Designing a nanobody against a DUF4189 protein

The target is a DUF4189 domain-containing protein from Notoacmeibacter sp.

Target sequence: MKTGLLKSAFVCCMLATGLAGITPAFAQDYYGAIAYSPERGAWGWAKDYQSQDEAEDRAMEECEQRSDGTECRVATWFRNGCGSLASGPNGWGADWGNSDWEAATKAMERCSEHSKDCKVKEKICVQQ

Starting nanobody, numbered sequentially rather than by an antibody scheme: EVQLVESGGGLVQAGGSLRLSCVASGIIVSNYLLAWYRQPPGNERDWVATIAGDSTAYADSVKGRFTVSRDNAKNTLYLQMNSLEPEDTATYYCWDHDNDIWGQGTLVTVSS

Folding the sequences together gives this model.
């Protein structure tokens, strides 16, 4: 039986108008890092890099500029997420998470294991 | 002006339970990193618990016994304290990390 007249299906050509507005999304890994100098209380950060090494290098460069080159170290790095740094008089902590609050809560916990009066110094997230 | 007001402290026997409240004004508690601290008599202030968004963390000395939570409708932070020990005796403070504002504190005394 010829029940499928294409006359009504040509109203389906309006389907193409709905599809023409679709833009494919690109998925990329984005990296960030935080570097810290406990001796100077200075830090640097980087975000939205395509590799861990680039993010760490940039964070270290920023930390070294702010610390007059006094020993910086990578405190944390993160992929498609957030990092945080906390410090107090007798220690520091850094960690990462899927949100800035998760990263900050964990950084505070790490810091509080080693120091009193910890405070969050930095929270940073990559593009998501 | 940001203000934090603690309440619910008192005298309780070891093994008992107590819930502290911290009523906030000038902030919306769900939007801030908030924490509980305690100061034992004659000692420095110690961190107890943190809440930010859906994340919580606890000092080792209170893990499994204390729970931090909030009620956004009442703009209130809570600390549920179970299995209390004499070493939990302290003045308990809530703290707003972002504004660096402390409450006045509420005294908890745990007797043996």

Every structure and binding effect described here is a computational prediction, not a measurement.

1. Should we prioritize a candidate with Y32N and H97Q? No, predicted binding falls. In the binder's CDR3, His97 rests against target Lys119 and Val120 and hydrogen-bonds to the Val120 backbone. Gln97 keeps the Val120 contacts but loses Lys119, while binder Tyr37 gains a hydrogen bond to the backbone of target Cys118. CDR1 position 32 only grazes target Trp101 either way. The lost packing may matter, though either mutation could be responsible.

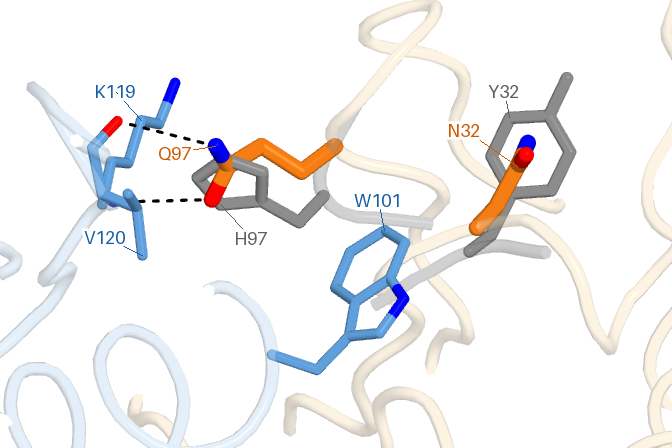
H97Q and Y32N beside target Trp101, Lys119 and Val120, with old side chains gray, new ones orange and target residues blue. Each close-up shows one of several predicted models, with close polar atoms joined by dashes; the discussion ignores those that don't recur across predictions.

2. Does the nanobody bind better with L33H, S55R and D100W? No, it is predicted to bind far worse. In the parent sequence, CDR1 Leu33 brushes target Trp101, Ala104 and Val120, CDR2 Ser55 sits against target Thr105, and CDR3 Asp100 forms a salt bridge with target Lys119. The candidate has no reliable placement. Tryptophan cannot preserve that salt bridge, which may be part of the cost.

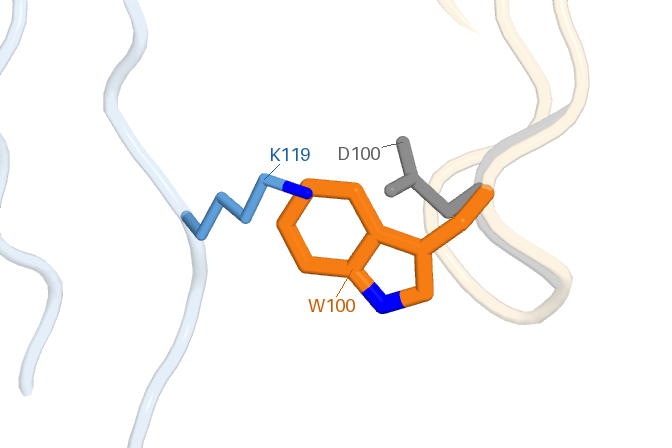
D100W near target Lys119, with the candidate laid onto the parent's pose.

3. If we introduce L33Y, should we expect an improvement? No, expect a decline. The binder's leucine lies at the edge of a nonpolar patch made by target Trp101, Ala104 and Val120. Tyrosine is longer, more rigid and tipped with a hydroxyl, so it may fit less comfortably, but the modelled complex is too uncertain to show how.

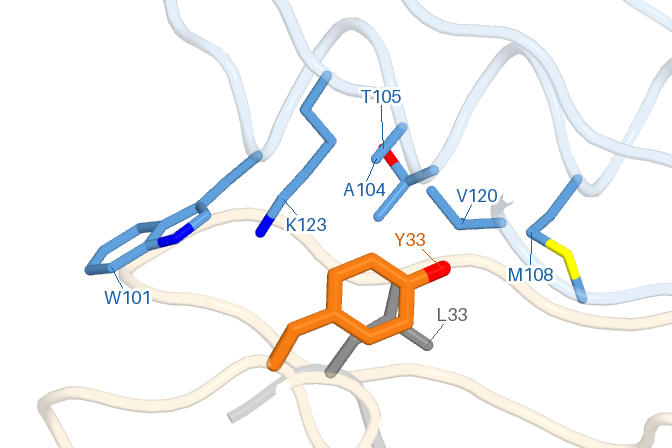
L33Y among target Trp101, Ala104, Thr105, Met108, Val120 and Lys123.

4. Should S55R with H97R take priority when we choose binders to make? No, predicted binding drops sharply. These mutations replace the binder's contacts with target Thr105, in a helix, and Lys119 and Val120, in a strand. No dependable pose emerges. Arginine at binder position 97 could repel target Lys119, although its effect cannot be separated from the added bulk at position 55.

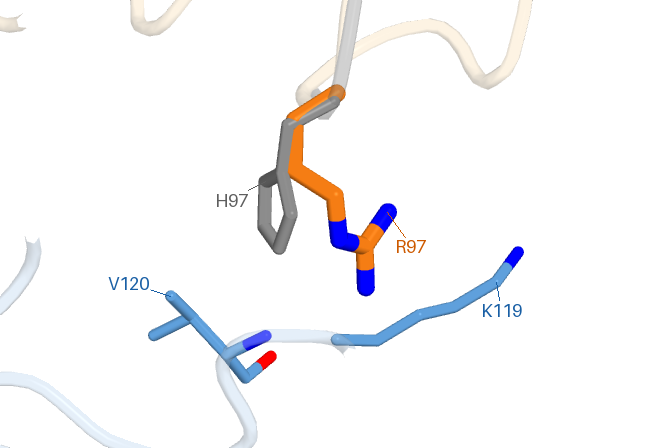
H97R superimposed on the parent's pose, beside target Lys119 and Val120.

5. Is binding better with T56S, W95L and D98F? No, it is computed to be much worse. In CDR3, the parent's Trp95 lies against target Met108 and Lys119, while its Asp98 has no steady partner. CDR2 Thr56 just reaches target Thr105. The new contacts cannot be assigned with confidence, but shrinking the broad tryptophan ring to leucine plausibly removes useful packing.

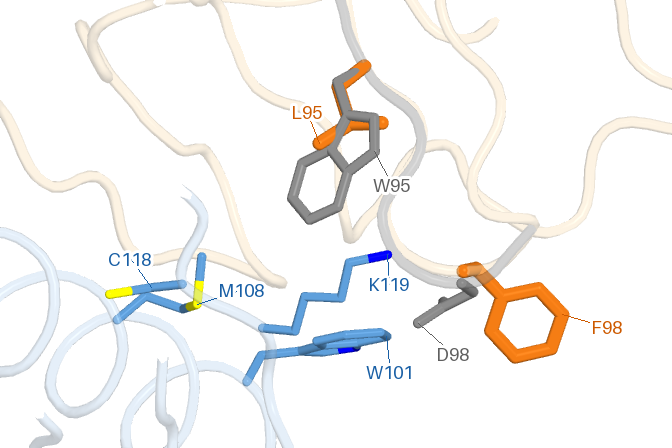
D98F and W95L laid onto the parent's pose, with target Trp101, Met108, Cys118 and Lys119.

6. Should we expect L33N to improve the binder? No, expect a large decline. Binder Leu33 makes only light contact with target Trp101, Ala104 and Val120, yet with asparagine the nanobody has no convincing position. The two side chains are similar in size, so the likely problem is a polar amide facing a nonpolar patch.

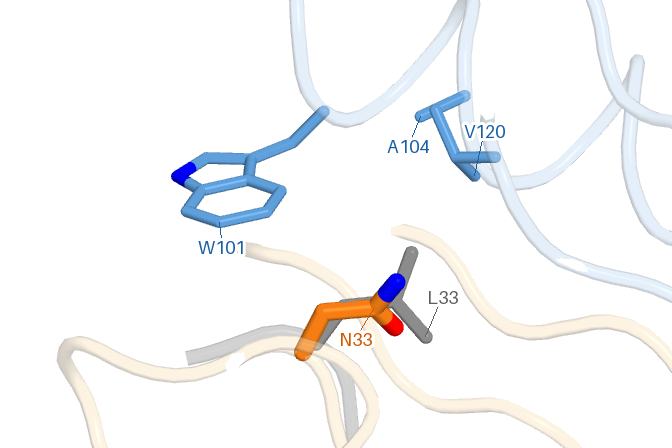
L33N overlaid on the parent's pose, near target Trp101, Ala104 and Val120.

7. Is A57Y worth prioritizing? No, predicted binding falls steeply. Ala57, in the binder's CDR2, sets its methyl group against target Glu109. The tyrosine candidate yields no trustworthy arrangement, perhaps because a large ring lacks room so close to the target helix.

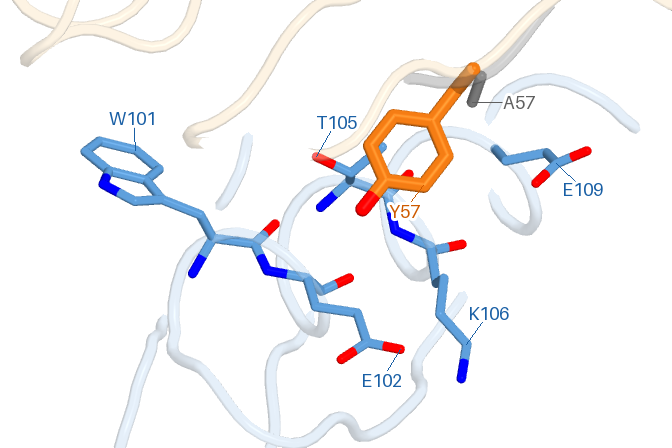
A57Y placed on the parent's pose, with target Trp101, Glu102, Thr105, Lys106 and Glu109.

8. Does the nanobody bind better with T50I, H97D and N99S? Yes, it is predicted to bind far better. In CDR2, Ile50 packs against target Thr105, which threonine hardly reaches. In CDR3, Asp97 trades histidine's contacts with target Lys119 and Val120 for a salt bridge to Lys123, while binder position 99 remains without a steady partner. Binder Leu33 now meets target Val120, and binder Tyr37 touches target Asp117 and hydrogen-bonds to the Cys118 backbone. Closer packing and charge pairing are both possible explanations. This candidate becomes the parent sequence.

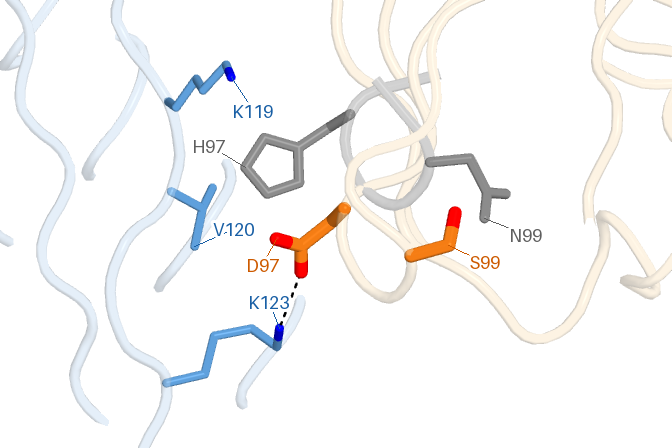
H97D and N99S with target Lys119, Val120 and Lys123.

9. If we add N31M and G53D, should the binder improve? No, expect a large loss. CDR1 Asn31 and CDR2 Gly53 both skim target Trp101 in the parent, and the candidate cannot be placed reliably. Replacing glycine could restrict the loop's shape, but these faint contacts do not explain the size of the decline.

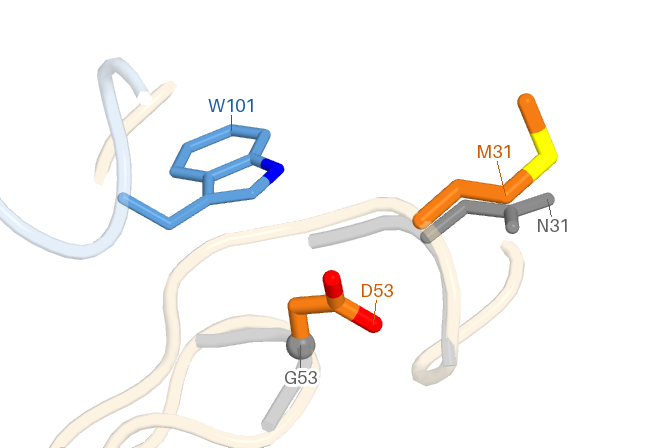
G53D and N31M near target Trp101.

10. Should we prioritize G53F with S55Y? No, computed binding falls. Binder Phe53 lies against target Trp101, which glycine only grazes, and binder Tyr55 extends serine's contact with target Thr105 to Trp101 and Glu102. Binder Leu33 and Tyr37 also gain packing on target Trp101 and Lys119, respectively. The added contacts do not account for the loss, though the rings may strain CDR2.

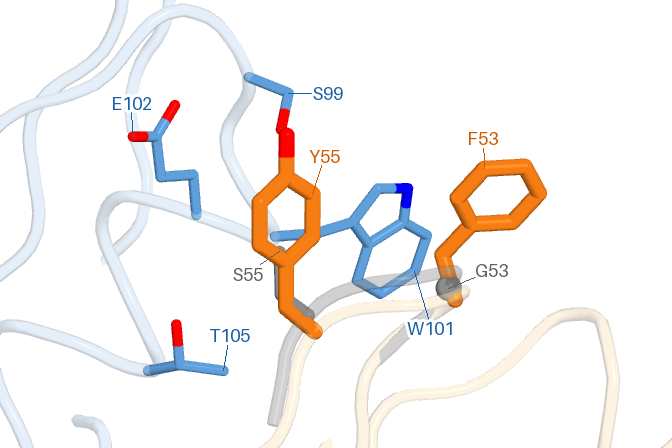
S55Y and G53F beside target Ser99, Trp101, Glu102 and Thr105.

11. Do I50S, G53Y and S55H give better binding? No, the prediction is far worse. All lie in CDR2, where the parent's Ile50 and Ser55 meet target Thr105 and its Gly53 borders target Trp101. The new pose is unresolved. Serine removes isoleucine's nonpolar bulk while rings replace small neighbors, and either kind of change could spoil the fit.

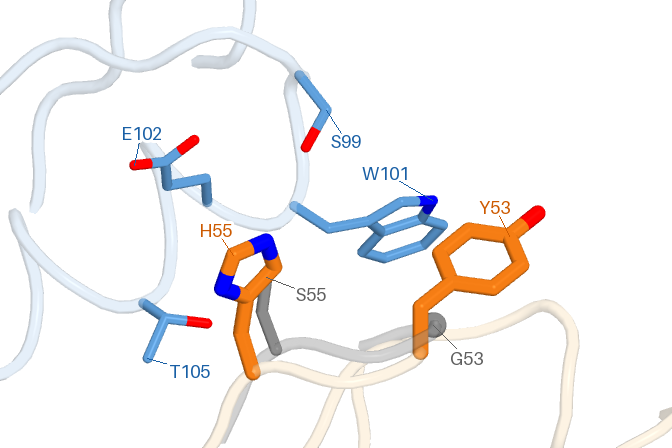
S55H and G53Y with target Ser99, Trp101, Glu102 and Thr105.

12. Would we expect an improvement from I50T, D97W and D100E? No, expect a decline. Back at threonine, binder position 50 only brushes target Thr105 and Met108. Binder Trp97 covers target Val120 and Lys123 and hydrogen-bonds to the Val120 backbone, but gives up the salt bridge. Binder Glu100 loses the bridge to target Lys119 despite keeping its charge. Binder Tyr37 gains contact with that lysine, while binder Arg45 loses a backbone hydrogen bond to target Asp117. Together, the losses seem to outweigh the new packing.

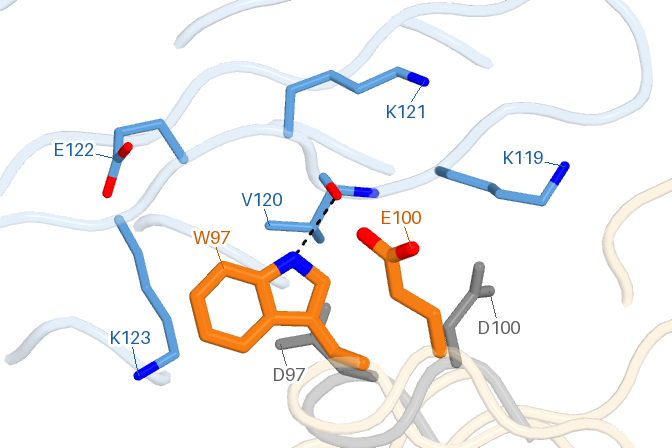
D97W and D100E along target Lys119, Val120, Lys121, Glu122 and Lys123.

13. Does D97H alone deserve priority? There is no particular reason to favor it, as predicted binding is about the same. Histidine exchanges the salt bridge with target Lys123 for packing on Val120 and a hydrogen bond to its backbone. Binder Leu33 and Tyr37 pick up target Lys123 and Lys119, respectively. This reversal suggests that the gain in candidate 8 rests on T50I or N99S, and the contacts point toward T50I. The parent sequence keeps Asp97.

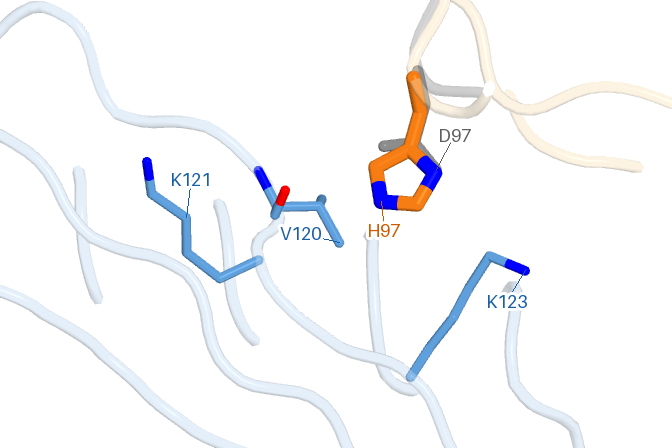
D97H beside target Val120, Lys121 and Lys123.

14. Does the current parent sequence bind better with A57Y? No, its modelled binding is far worse. Binder Ala57 touches target Thr105 and Glu109, whereas tyrosine keeps only Thr105. Binder Trp47 gains a hydrogen bond to target Ser112 but loses Glu109, and binder Leu33 and Tyr37 lose their packing on target Val120 and Asp117. Such scattered losses suggest that the ring shifts the whole nanobody.

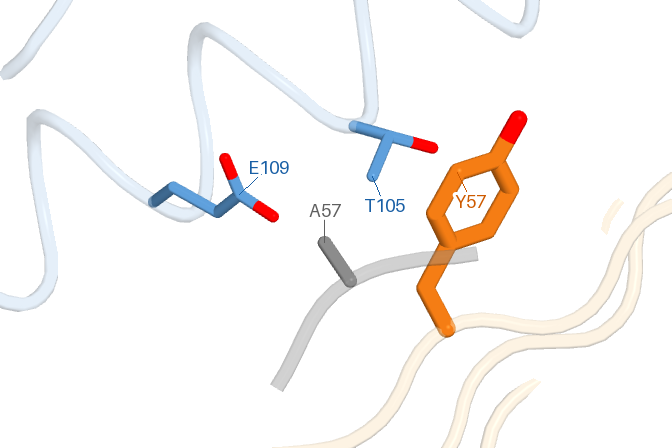
A57Y with target Thr105 and Glu109.

15. If we introduce Y32H, G53Y and A57T, should we expect a gain? No, expect a steep decline. Binder position 32 still grazes target Trp101, while binder Tyr53 now leans on it. Binder Thr57 keeps target Thr105 and hydrogen-bonds to Glu109. Binder Ile50 reaches target Met108, and binder Asp98 pairs with target Lys123. However, binder Leu33, Tyr37 and Trp47 lose the same packing as with A57Y, hinting that even modest bulk at position 57 disturbs the fit.

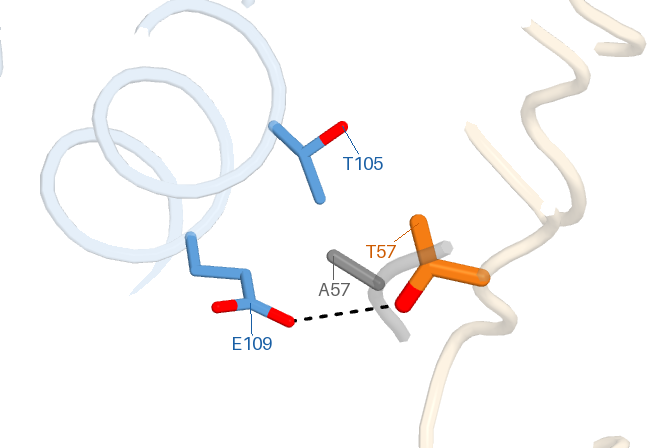
A57T with target Thr105 and Glu109.

16. Should we prioritize N31E with A57G? Yes, predicted binding rises. Binder position 31 stays on the fringe of target Trp101. Binder Gly57 touches target Thr105 and Glu109 more lightly than alanine does, but the backbone of its neighbor Tyr58 gains a hydrogen bond to Glu109. Removing the methyl group may let CDR2 settle closer, although binder Asp60 also comes near the like charge of target Glu113. Neither mutation is tested alone, and both enter the parent sequence.

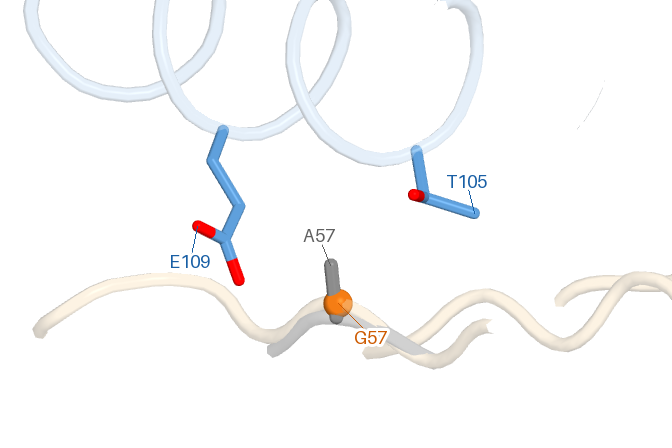
A57G with target Thr105 and Glu109.

17. Is binding better with E31W and G53V? No, it is predicted to be much worse. Binder Trp31, like the glutamate it replaces, scarcely reaches target Trp101, though binder Val53 and Leu33 now pack against that ring. Binder Tyr37 adds packing on target Cys118, and binder Asp54 hydrogen-bonds to target Ser99. These gains leave the decline unexplained. One possibility is that branched valine cannot adopt the backbone shape that glycine allows.

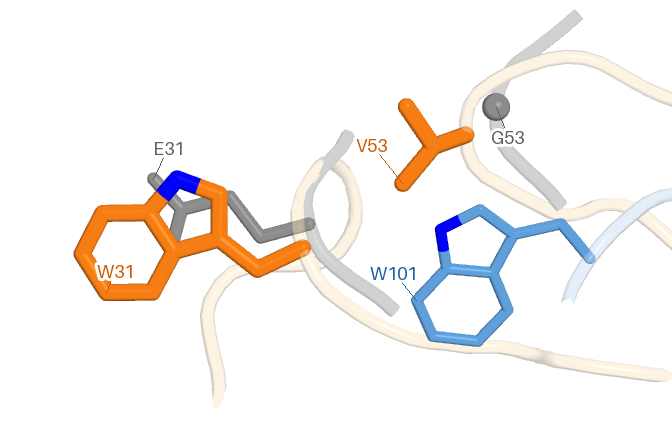
G53V and E31W near target Trp101.

18. If we introduce A52G, should we expect the binder to improve? Yes, improvement is expected. This CDR2 position gives up most of its contact with target Trp101, but binder Leu33 now packs against that ring, and binder Ser55 gains target Glu102. Losing the methyl group probably lets these other residues seat better on the helix. A52G joins the parent sequence.

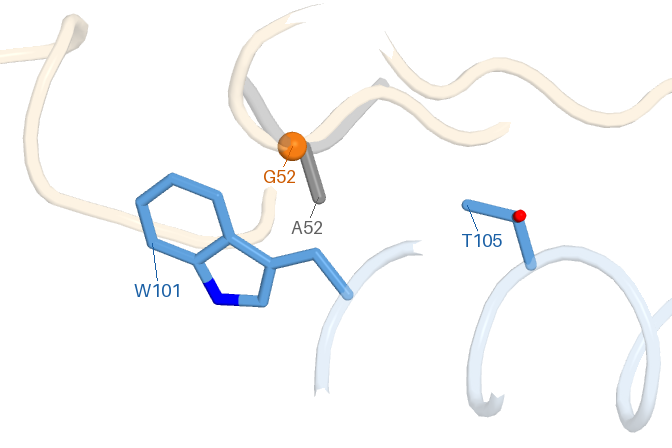
A52G beside target Trp101 and Thr105.

19. Should Y32H with L33Y be a priority? No, predicted binding falls. Binder His32 loses the faint contact with target Trp101. Binder Tyr33 extends leucine's packing on target Trp101 to Ala104 and Val120, and hydrogen-bonds to the Trp101 and Thr105 backbones and the Thr105 side chain. Meanwhile, binder Ile50 loses target Met108, and binder Ser55 loses target Glu102 and Thr105. Tyrosine may be making its contacts at CDR2's expense, consistent with the decline for L33Y alone.

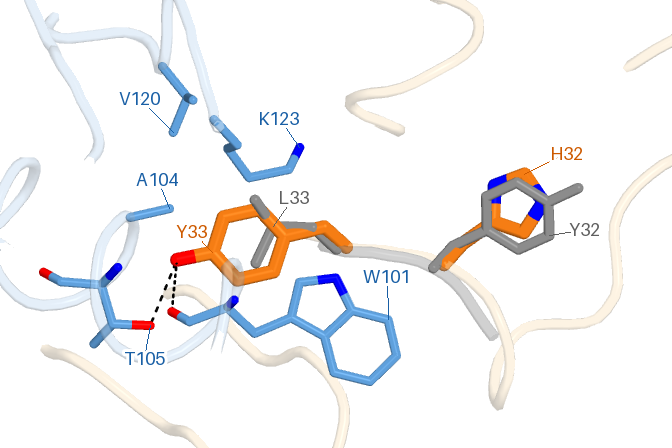
L33Y and Y32H among target Trp101, Ala104, Thr105, Val120 and Lys123.

The best design overall is candidate 18, which carries N31E, T50I, A52G, A57G, H97D and N99S. It is predicted to bind far better than the starting nanobody, and its interface is modelled with confidence.

Its sequence is: EVQLVESGGGLVQAGGSLRLSCVASGIIVSEYLLAWYRQPPGNERDWVAIIGGDSTGYADSVKGRFTVSRDNAKNTLYLQMNSLEPEDTATYYCWDDDSDIWGQGTLVTVSS

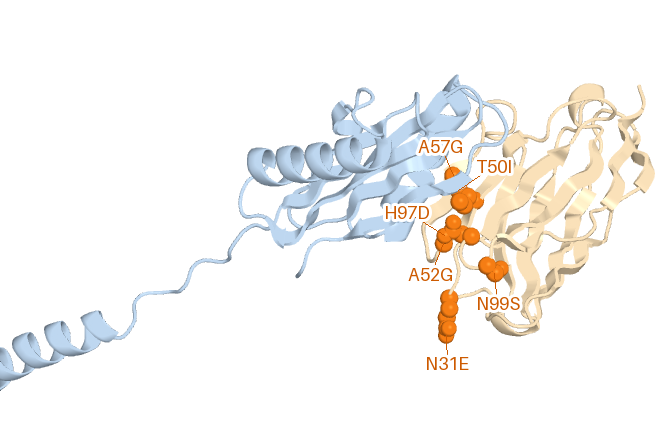
The whole final complex, with the target pale blue, the binder pale orange and side chains that differ from the start as orange spheres.

The predictions favor a binder that lies close along the target helix running from Trp101 to Glu113. Medium-sized nonpolar side chains suit this surface, with binder Leu33 on target Trp101 and binder Ile50 on target Thr105 and Met108. Around them, CDR2 does best with small residues: Gly52, Gly53, Ser55 and Gly57. Single mutations support small size at positions 52 and 57, while the evidence at 50, 53 and 55 comes from combinations.

Along the target's lysine-rich strand, the favored design sets binder Trp95 and Asp100 against target Lys119. Binder position 97 can be either aspartate, pairing with target Lys123, or histidine, bonding to the target's Val120 backbone. The framework also carries much of the modelled interface, although no mutation tests it. Its Trp47 and Lys63 meet the helix, while its Tyr37, Glu44, Arg45, Asp46 and Trp102 engage the target from Lys116 to Lys119.

The predictions argue against polar or aromatic replacements for binder Leu33, against added bulk at position 57 and, less directly, against enlarging Gly53 or Ser55 or replacing Trp95 or Asp100. They favor side chains that leave room for the rest of the interface to fit, even when a larger residue would make more contacts of its own.